Scientist: The target is an ASCH domain-containing protein: MIYKAISLKQPWANLVASGKKAIETRKWKTNYRGDLVICSSKKPDIHPAGYALCIAELYHIEPMKKNHERHACIKVYPGAYSWFLKNIRPISPIIPVKGQLGIFDLKL

The starting nanobody, numbered sequentially along its chain, is: QLQLVESGGGLVQAGGSMRLSCAASRNIEFYVVGWHRQAPGKQRELVAKINFQFTYYADSVKGRFTISRDNTKNTVYLQMNSLKVEDTAVYYCAAIDAFTLKTYWGQGTQVTVSS

Modelled complex:
């Protein structure tokens, strides 16, 4: 199966996988909507690093607002877009992966 | 400043079980907590670690040791079953702040497995 994927640095990847972070933030946006495999970057080396952790549904993107901060787990910053995630599904067992910049194709 | 205190070590017969505890001086929810061990004349090695729902075990202990965490008690446990003489070591608790990457170590607890 080929999936769309995105890499997050820890600890933010774990916060998505645990359900504590329902909003990812980026200084860029995309027209893509649908499932994203959430991968942890290899750096920093915070367990688990370099793995596919979960699948999340990206359903909405808008400019980040102050009231997004709780679910984004970060304070608003200039140029930020909020990427709204739902339907978090764990990948068990987690799978070692090589991450890439942006949204990338991942064969699992 | 995070302080870690290990307990539960001692003497145990081969094939036996023991549970180590690592008590933290404050909440450790956002820390990667792990157990390391150092046998005499050997380098310290990672045994197990836990971060949220994600665990890791060294191959030498997989299936015999279980790491777990109770955030309400700020404590991480290492349940050690089917102990072998080669598990004899000083066991150290370590915690890495997931945001700052700063690492904190405990003072260690001796585990001795007799045949």

All structures and binding changes here are computed, not measured.

In which direction does the binder swap K49L push binding?

Colleague: Sharply downward, by prediction. K49 in CDR2 rests against the target's H47, and with leucine there is no reliable pose. Lysine's reach or charge may matter here.

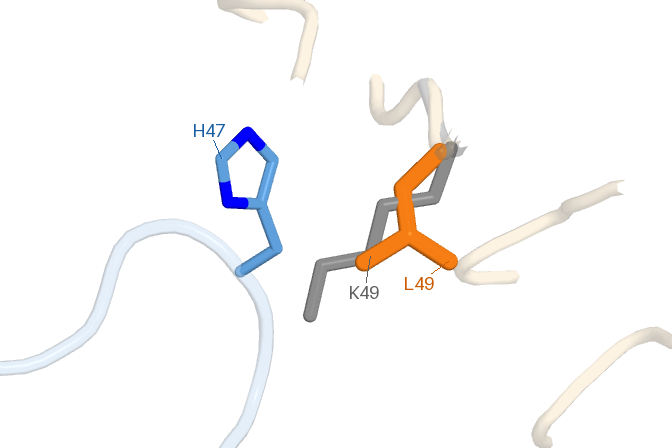
K49L laid onto the earlier pose near target H47, with the old side chain gray, the new one orange and the target blue. These views use one predicted model apiece and draw its polar contacts as dashes; the text counts only contacts that most of the models share.

Scientist: Would F54M be preferred over the incumbent, our best design so far?

Colleague: No, the incumbent is predicted to bind far better. F54 in CDR2 nestles among the target's N14, A17, P48, L53 and I94. The methionine candidate cannot be placed confidently, suggesting that a flexible hydrophobic chain is no substitute for the ring.

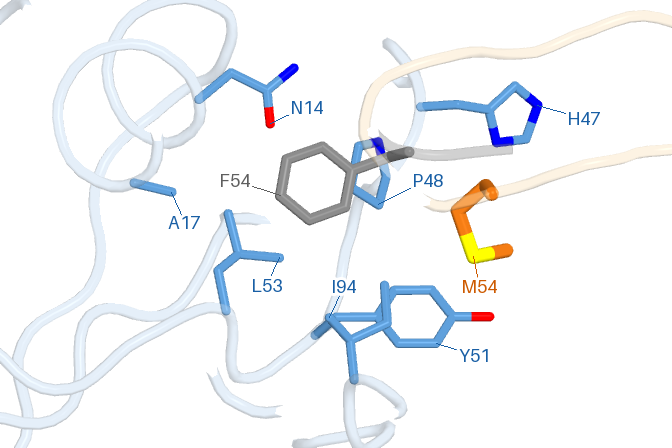
F54M with target N14, A17, H47, P48, Y51, L53 and I94.

Scientist: How does F99Y bind compared with the incumbent?

Colleague: Much more weakly, in the model. F99 in CDR3 lies against the target's P11 and W12. Tyrosine adds only a hydroxyl, which might be costly to bury there, but no trustworthy pose confirms that.

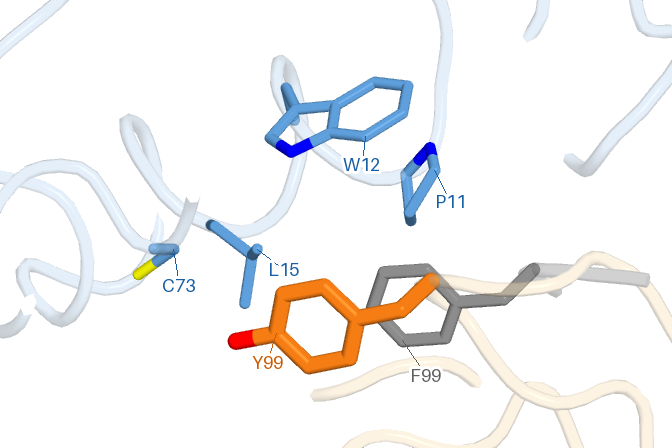
F99Y with target P11, W12, L15 and C73.

Scientist: Which way does binding move with Q53V?

Colleague: Predicted binding falls steeply. Q53 in CDR2 hydrogen-bonds to the backbone of target A17. Valine's side chain cannot make that bond, a plausible cause, though the candidate's placement is uncertain.

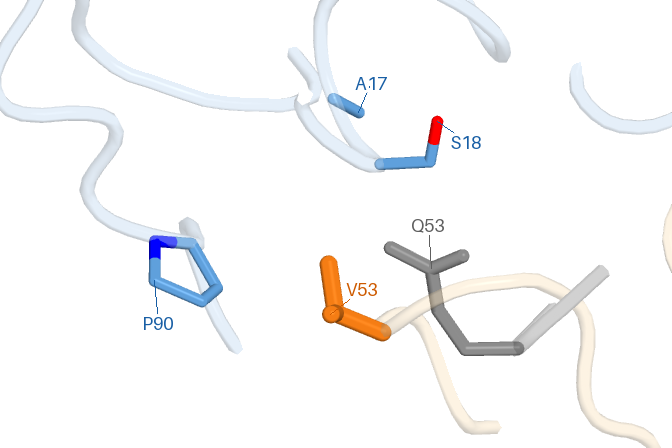
Q53V with target A17, S18 and P90.

Scientist: Does N51L bind more tightly than the incumbent?

Colleague: No, computed binding is far weaker. N51 in CDR2 hydrogen-bonds to the backbone of target H47. Leucine replaces its amide with a bulkier nonpolar group, and no convincing pose emerges.

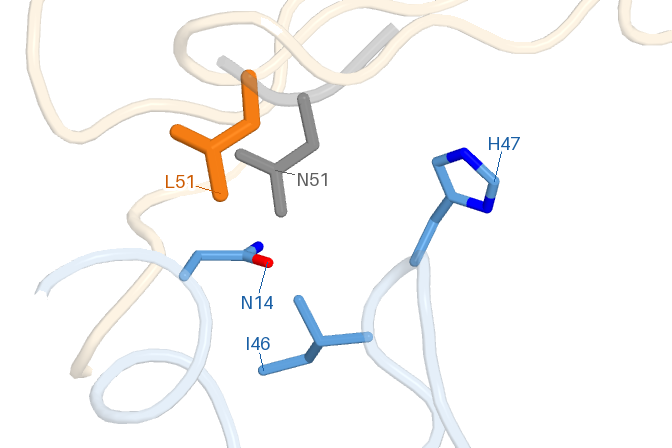
N51L with target N14, I46 and H47.

Scientist: In which direction does N51A push binding?

Colleague: Strongly upward in the prediction, making this candidate the incumbent. Alanine gives up the hydrogen bond and simply sits against target H47. So that bond is dispensable, and leucine's problem was probably its size.

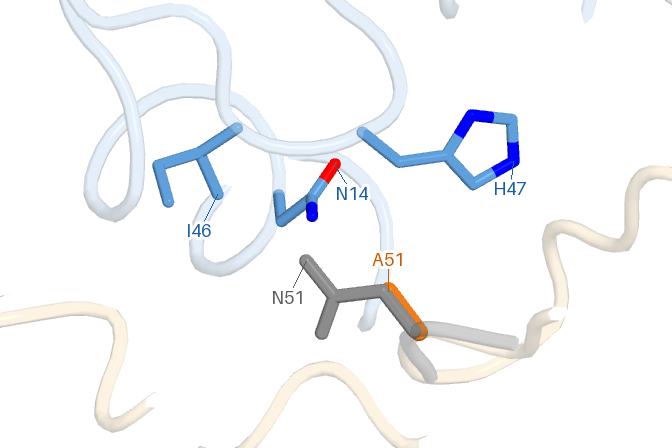
N51A with target N14, I46 and H47.

Scientist: Would adding F52I be preferred for engaging the target?

Colleague: No, the incumbent is expected to bind much better. F52 in CDR2 covers N14, L15 and S18 on a target helix. Isoleucine leaves the pose unresolved, perhaps because a branched chain cannot span the same surface as a flat ring.

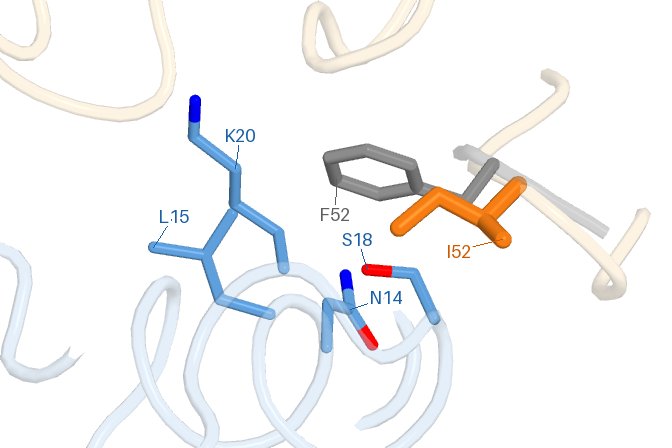
F52I with target N14, L15, S18 and K20.

Scientist: Describe how F54V binds compared with the incumbent.

Colleague: Far more weakly, by prediction. The incumbent's F54 still bridges target N14, A17, P48, L53 and I94. Valine is probably too short to fill that space, and it yields no dependable pose.

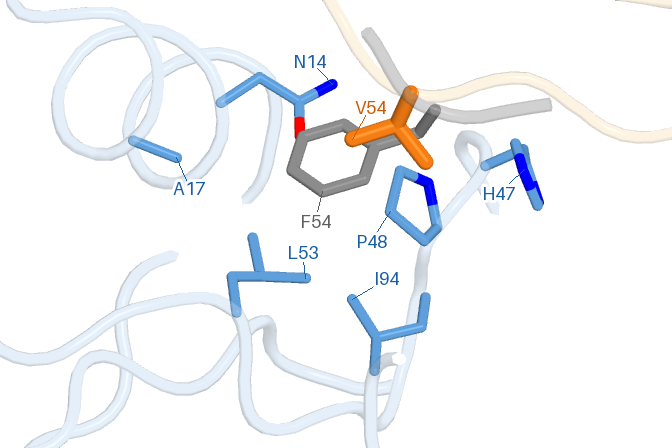
F54V with target N14, A17, H47, P48, L53 and I94.

Scientist: Which way does binding move with F54E?

Colleague: Modelled binding drops a long way. The new contacts are uncertain, but glutamate would bring a charge into the ring's largely nonpolar site, where shedding water is likely to be costly.

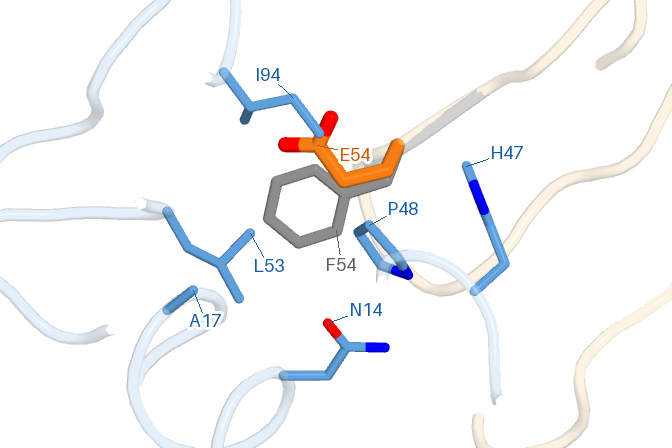
F54E laid onto the earlier pose, with target N14, A17, H47, P48, L53 and I94.

Scientist: Does F54S bind the target more tightly?

Colleague: No, it is predicted to be much weaker, with no settled pose. Small, polar serine would leave most of the ring's space empty. Together, the swaps here suggest a need for both bulk and aromatic shape.

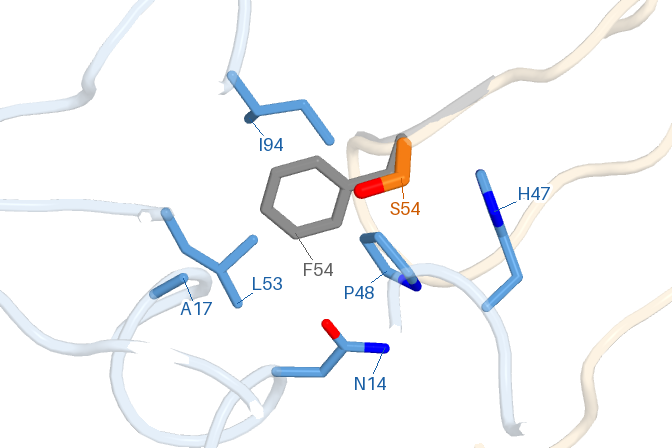
F54S laid onto the earlier pose, with target N14, A17, H47, P48, L53 and I94.

Scientist: In which direction does K49S push binding?

Colleague: Steeply downward, as computed. Lysine leans on target H47, whereas serine keeps no consistent contact. The binder's A51 also loses H47, while its Y56 picks it up. Since leucine fares badly too, a long or positively charged side chain seems to be needed.

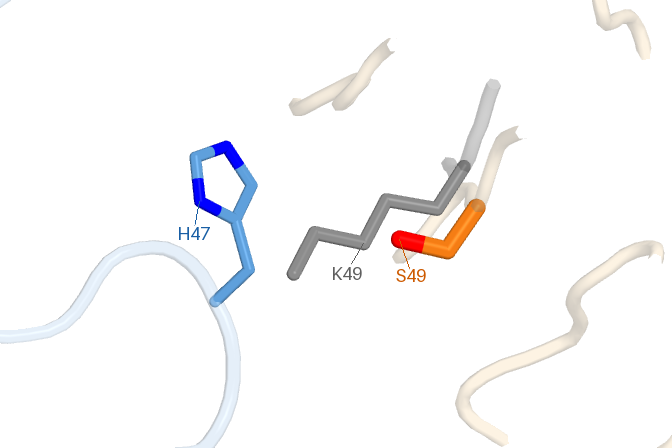
K49S with target H47.

Scientist: Would A98V be preferred over the incumbent?

Colleague: No, predicted binding strongly favors the incumbent. A98 in CDR3 touches target P11. Valine keeps that contact and reaches target I46 as well, but the binder's L101 loses target P44. The extra bulk may displace the loop, so a local gain can carry a cost nearby.

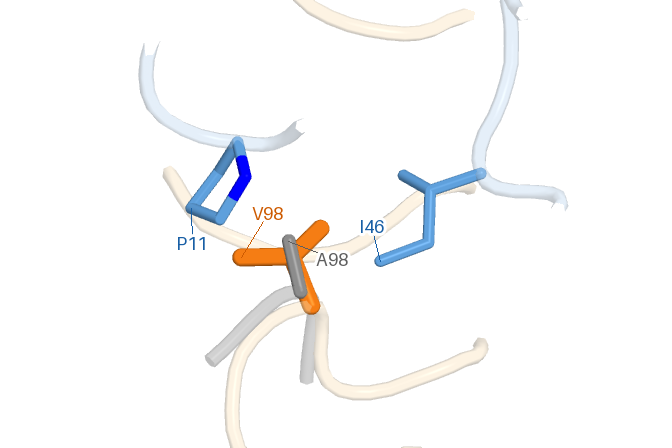
A98V with target P11 and I46.

Scientist: How does L101H bind by comparison?

Colleague: Much more weakly, the model says. L101 in CDR3 makes nonpolar contact with target P44 and I46. The more polar histidine probably suits that patch poorly, although its pose is too uncertain to tell.

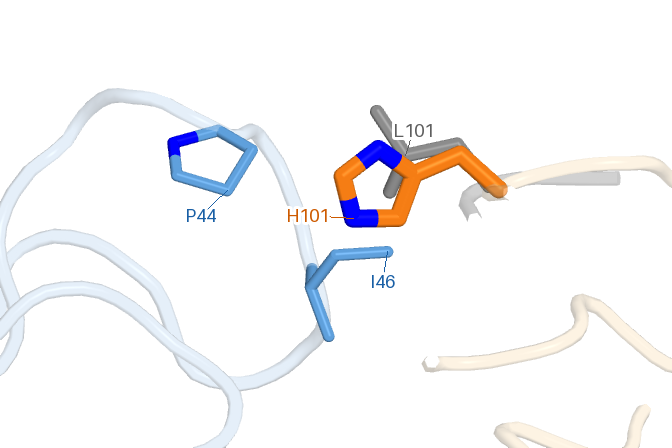
L101H laid onto the earlier pose, with target P44 and I46.

Scientist: Which way does binding move with T55H?

Colleague: Far downward, by prediction. T55 in CDR2 only grazes target H47 in the incumbent, and histidine finds no lasting partner. The contacts do not explain so large a loss.

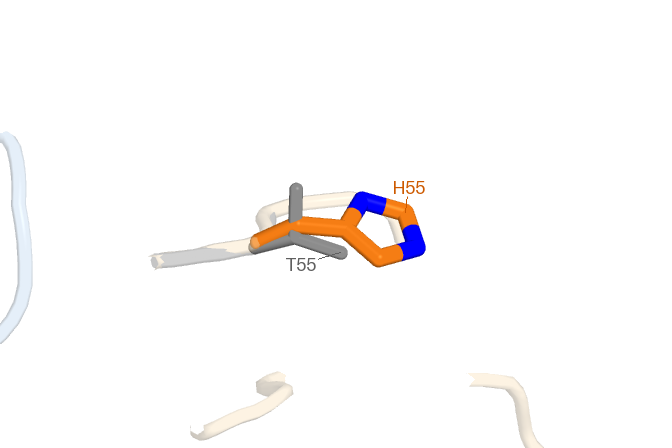
T55H with the old binder laid onto the new pose and no target residue close enough to draw.

Scientist: Does V32E bind more tightly than the incumbent?

Colleague: Yes, it is predicted to bind more tightly, and it joins N51A in the new incumbent. V32 in CDR1 just brushes target I46 and H47. Glutamate lies against I46 and hydrogen-bonds to the H47 backbone, so its nonpolar stem and polar tip may both help. The binder's I96 and A98 also gain contact with target I46, while its F52 loses target S18.

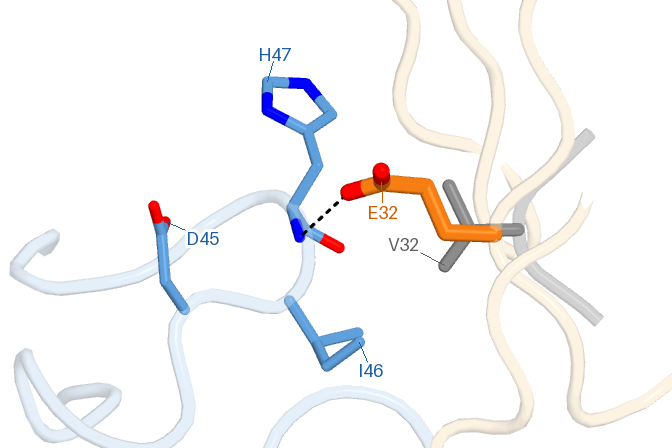
V32E with target D45, I46 and H47.

Scientist: In which direction does F52V push binding?

Colleague: Sharply downward in the model. F52 now spans target N14, L15 and K20, and valine retains only N14. As with isoleucine, a smaller branched chain seems unable to match the ring's coverage.

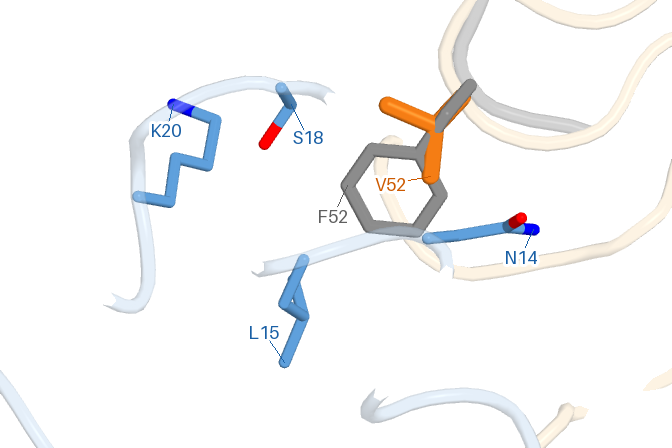
F52V with target N14, L15, S18 and K20.

Scientist: Would E32A be preferred for engaging the target?

Colleague: No, the incumbent's computed binding is far better. Alanine loses the bond to the target's H47 backbone and only skims I46. The binder's A98 loses I46 too, and new contacts from its F30 to target K20 and its F52 to target S18 do not compensate. Glutamate's reach and hydrogen bond probably supply what both alanine and valine lack.

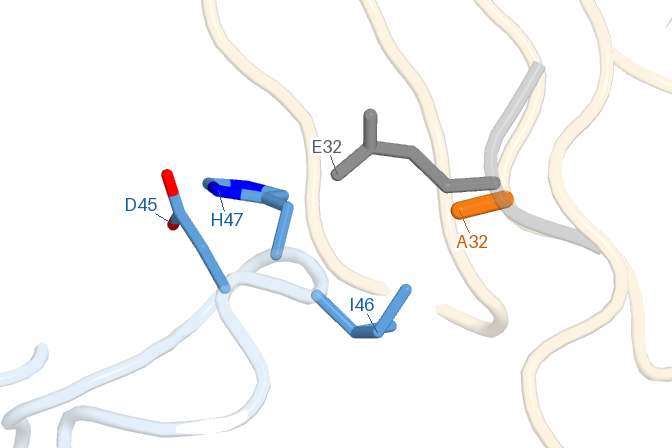
E32A with target D45, I46 and H47.

Scientist: Which design is best overall?

Colleague: V32E/N51A, which has a confidently modelled interface and is predicted to bind far better than the start: QLQLVESGGGLVQAGGSMRLSCAASRNIEFYEVGWHRQAPGKQRELVAKIAFQFTYYADSVKGRFTISRDNTKNTVYLQMNSLKVEDTAVYYCAAIDAFTLKTYWGQGTQVTVSS

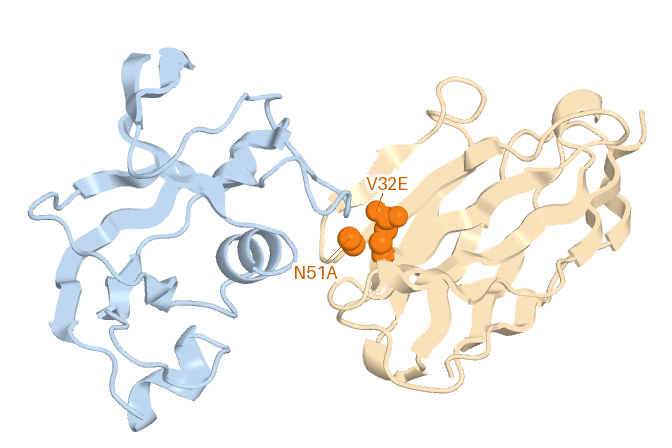
The whole final complex, with the target pale blue, the binder pale orange and the V32E/N51A side chains as orange spheres.

Scientist: What does this target want from a binder?

Colleague: The predictions favor phenylalanines at binder position 52, against target N14, L15 and K20; at 54, among N14, A17, P48, L53 and I94; and at 99, against P11 and W12. Along the target loop from P44 to H47, they favor the binder's E32 bonding to the backbone, a long K49 and a nonpolar L101. Binder positions 51 and 98 do best as small alanines, and Q53 and T55 are worth keeping, with their hydrogen bonds to target A17 and H47. The binder's E29 forms a salt bridge with target K20 and its F30 touches target L15, but no swap tests either.

The predictions argue against replacing the rings at 52 and 54, adding polarity at 99 or 101, adding bulk at 51, 55 or 98, and shortening 32, 49 or 53.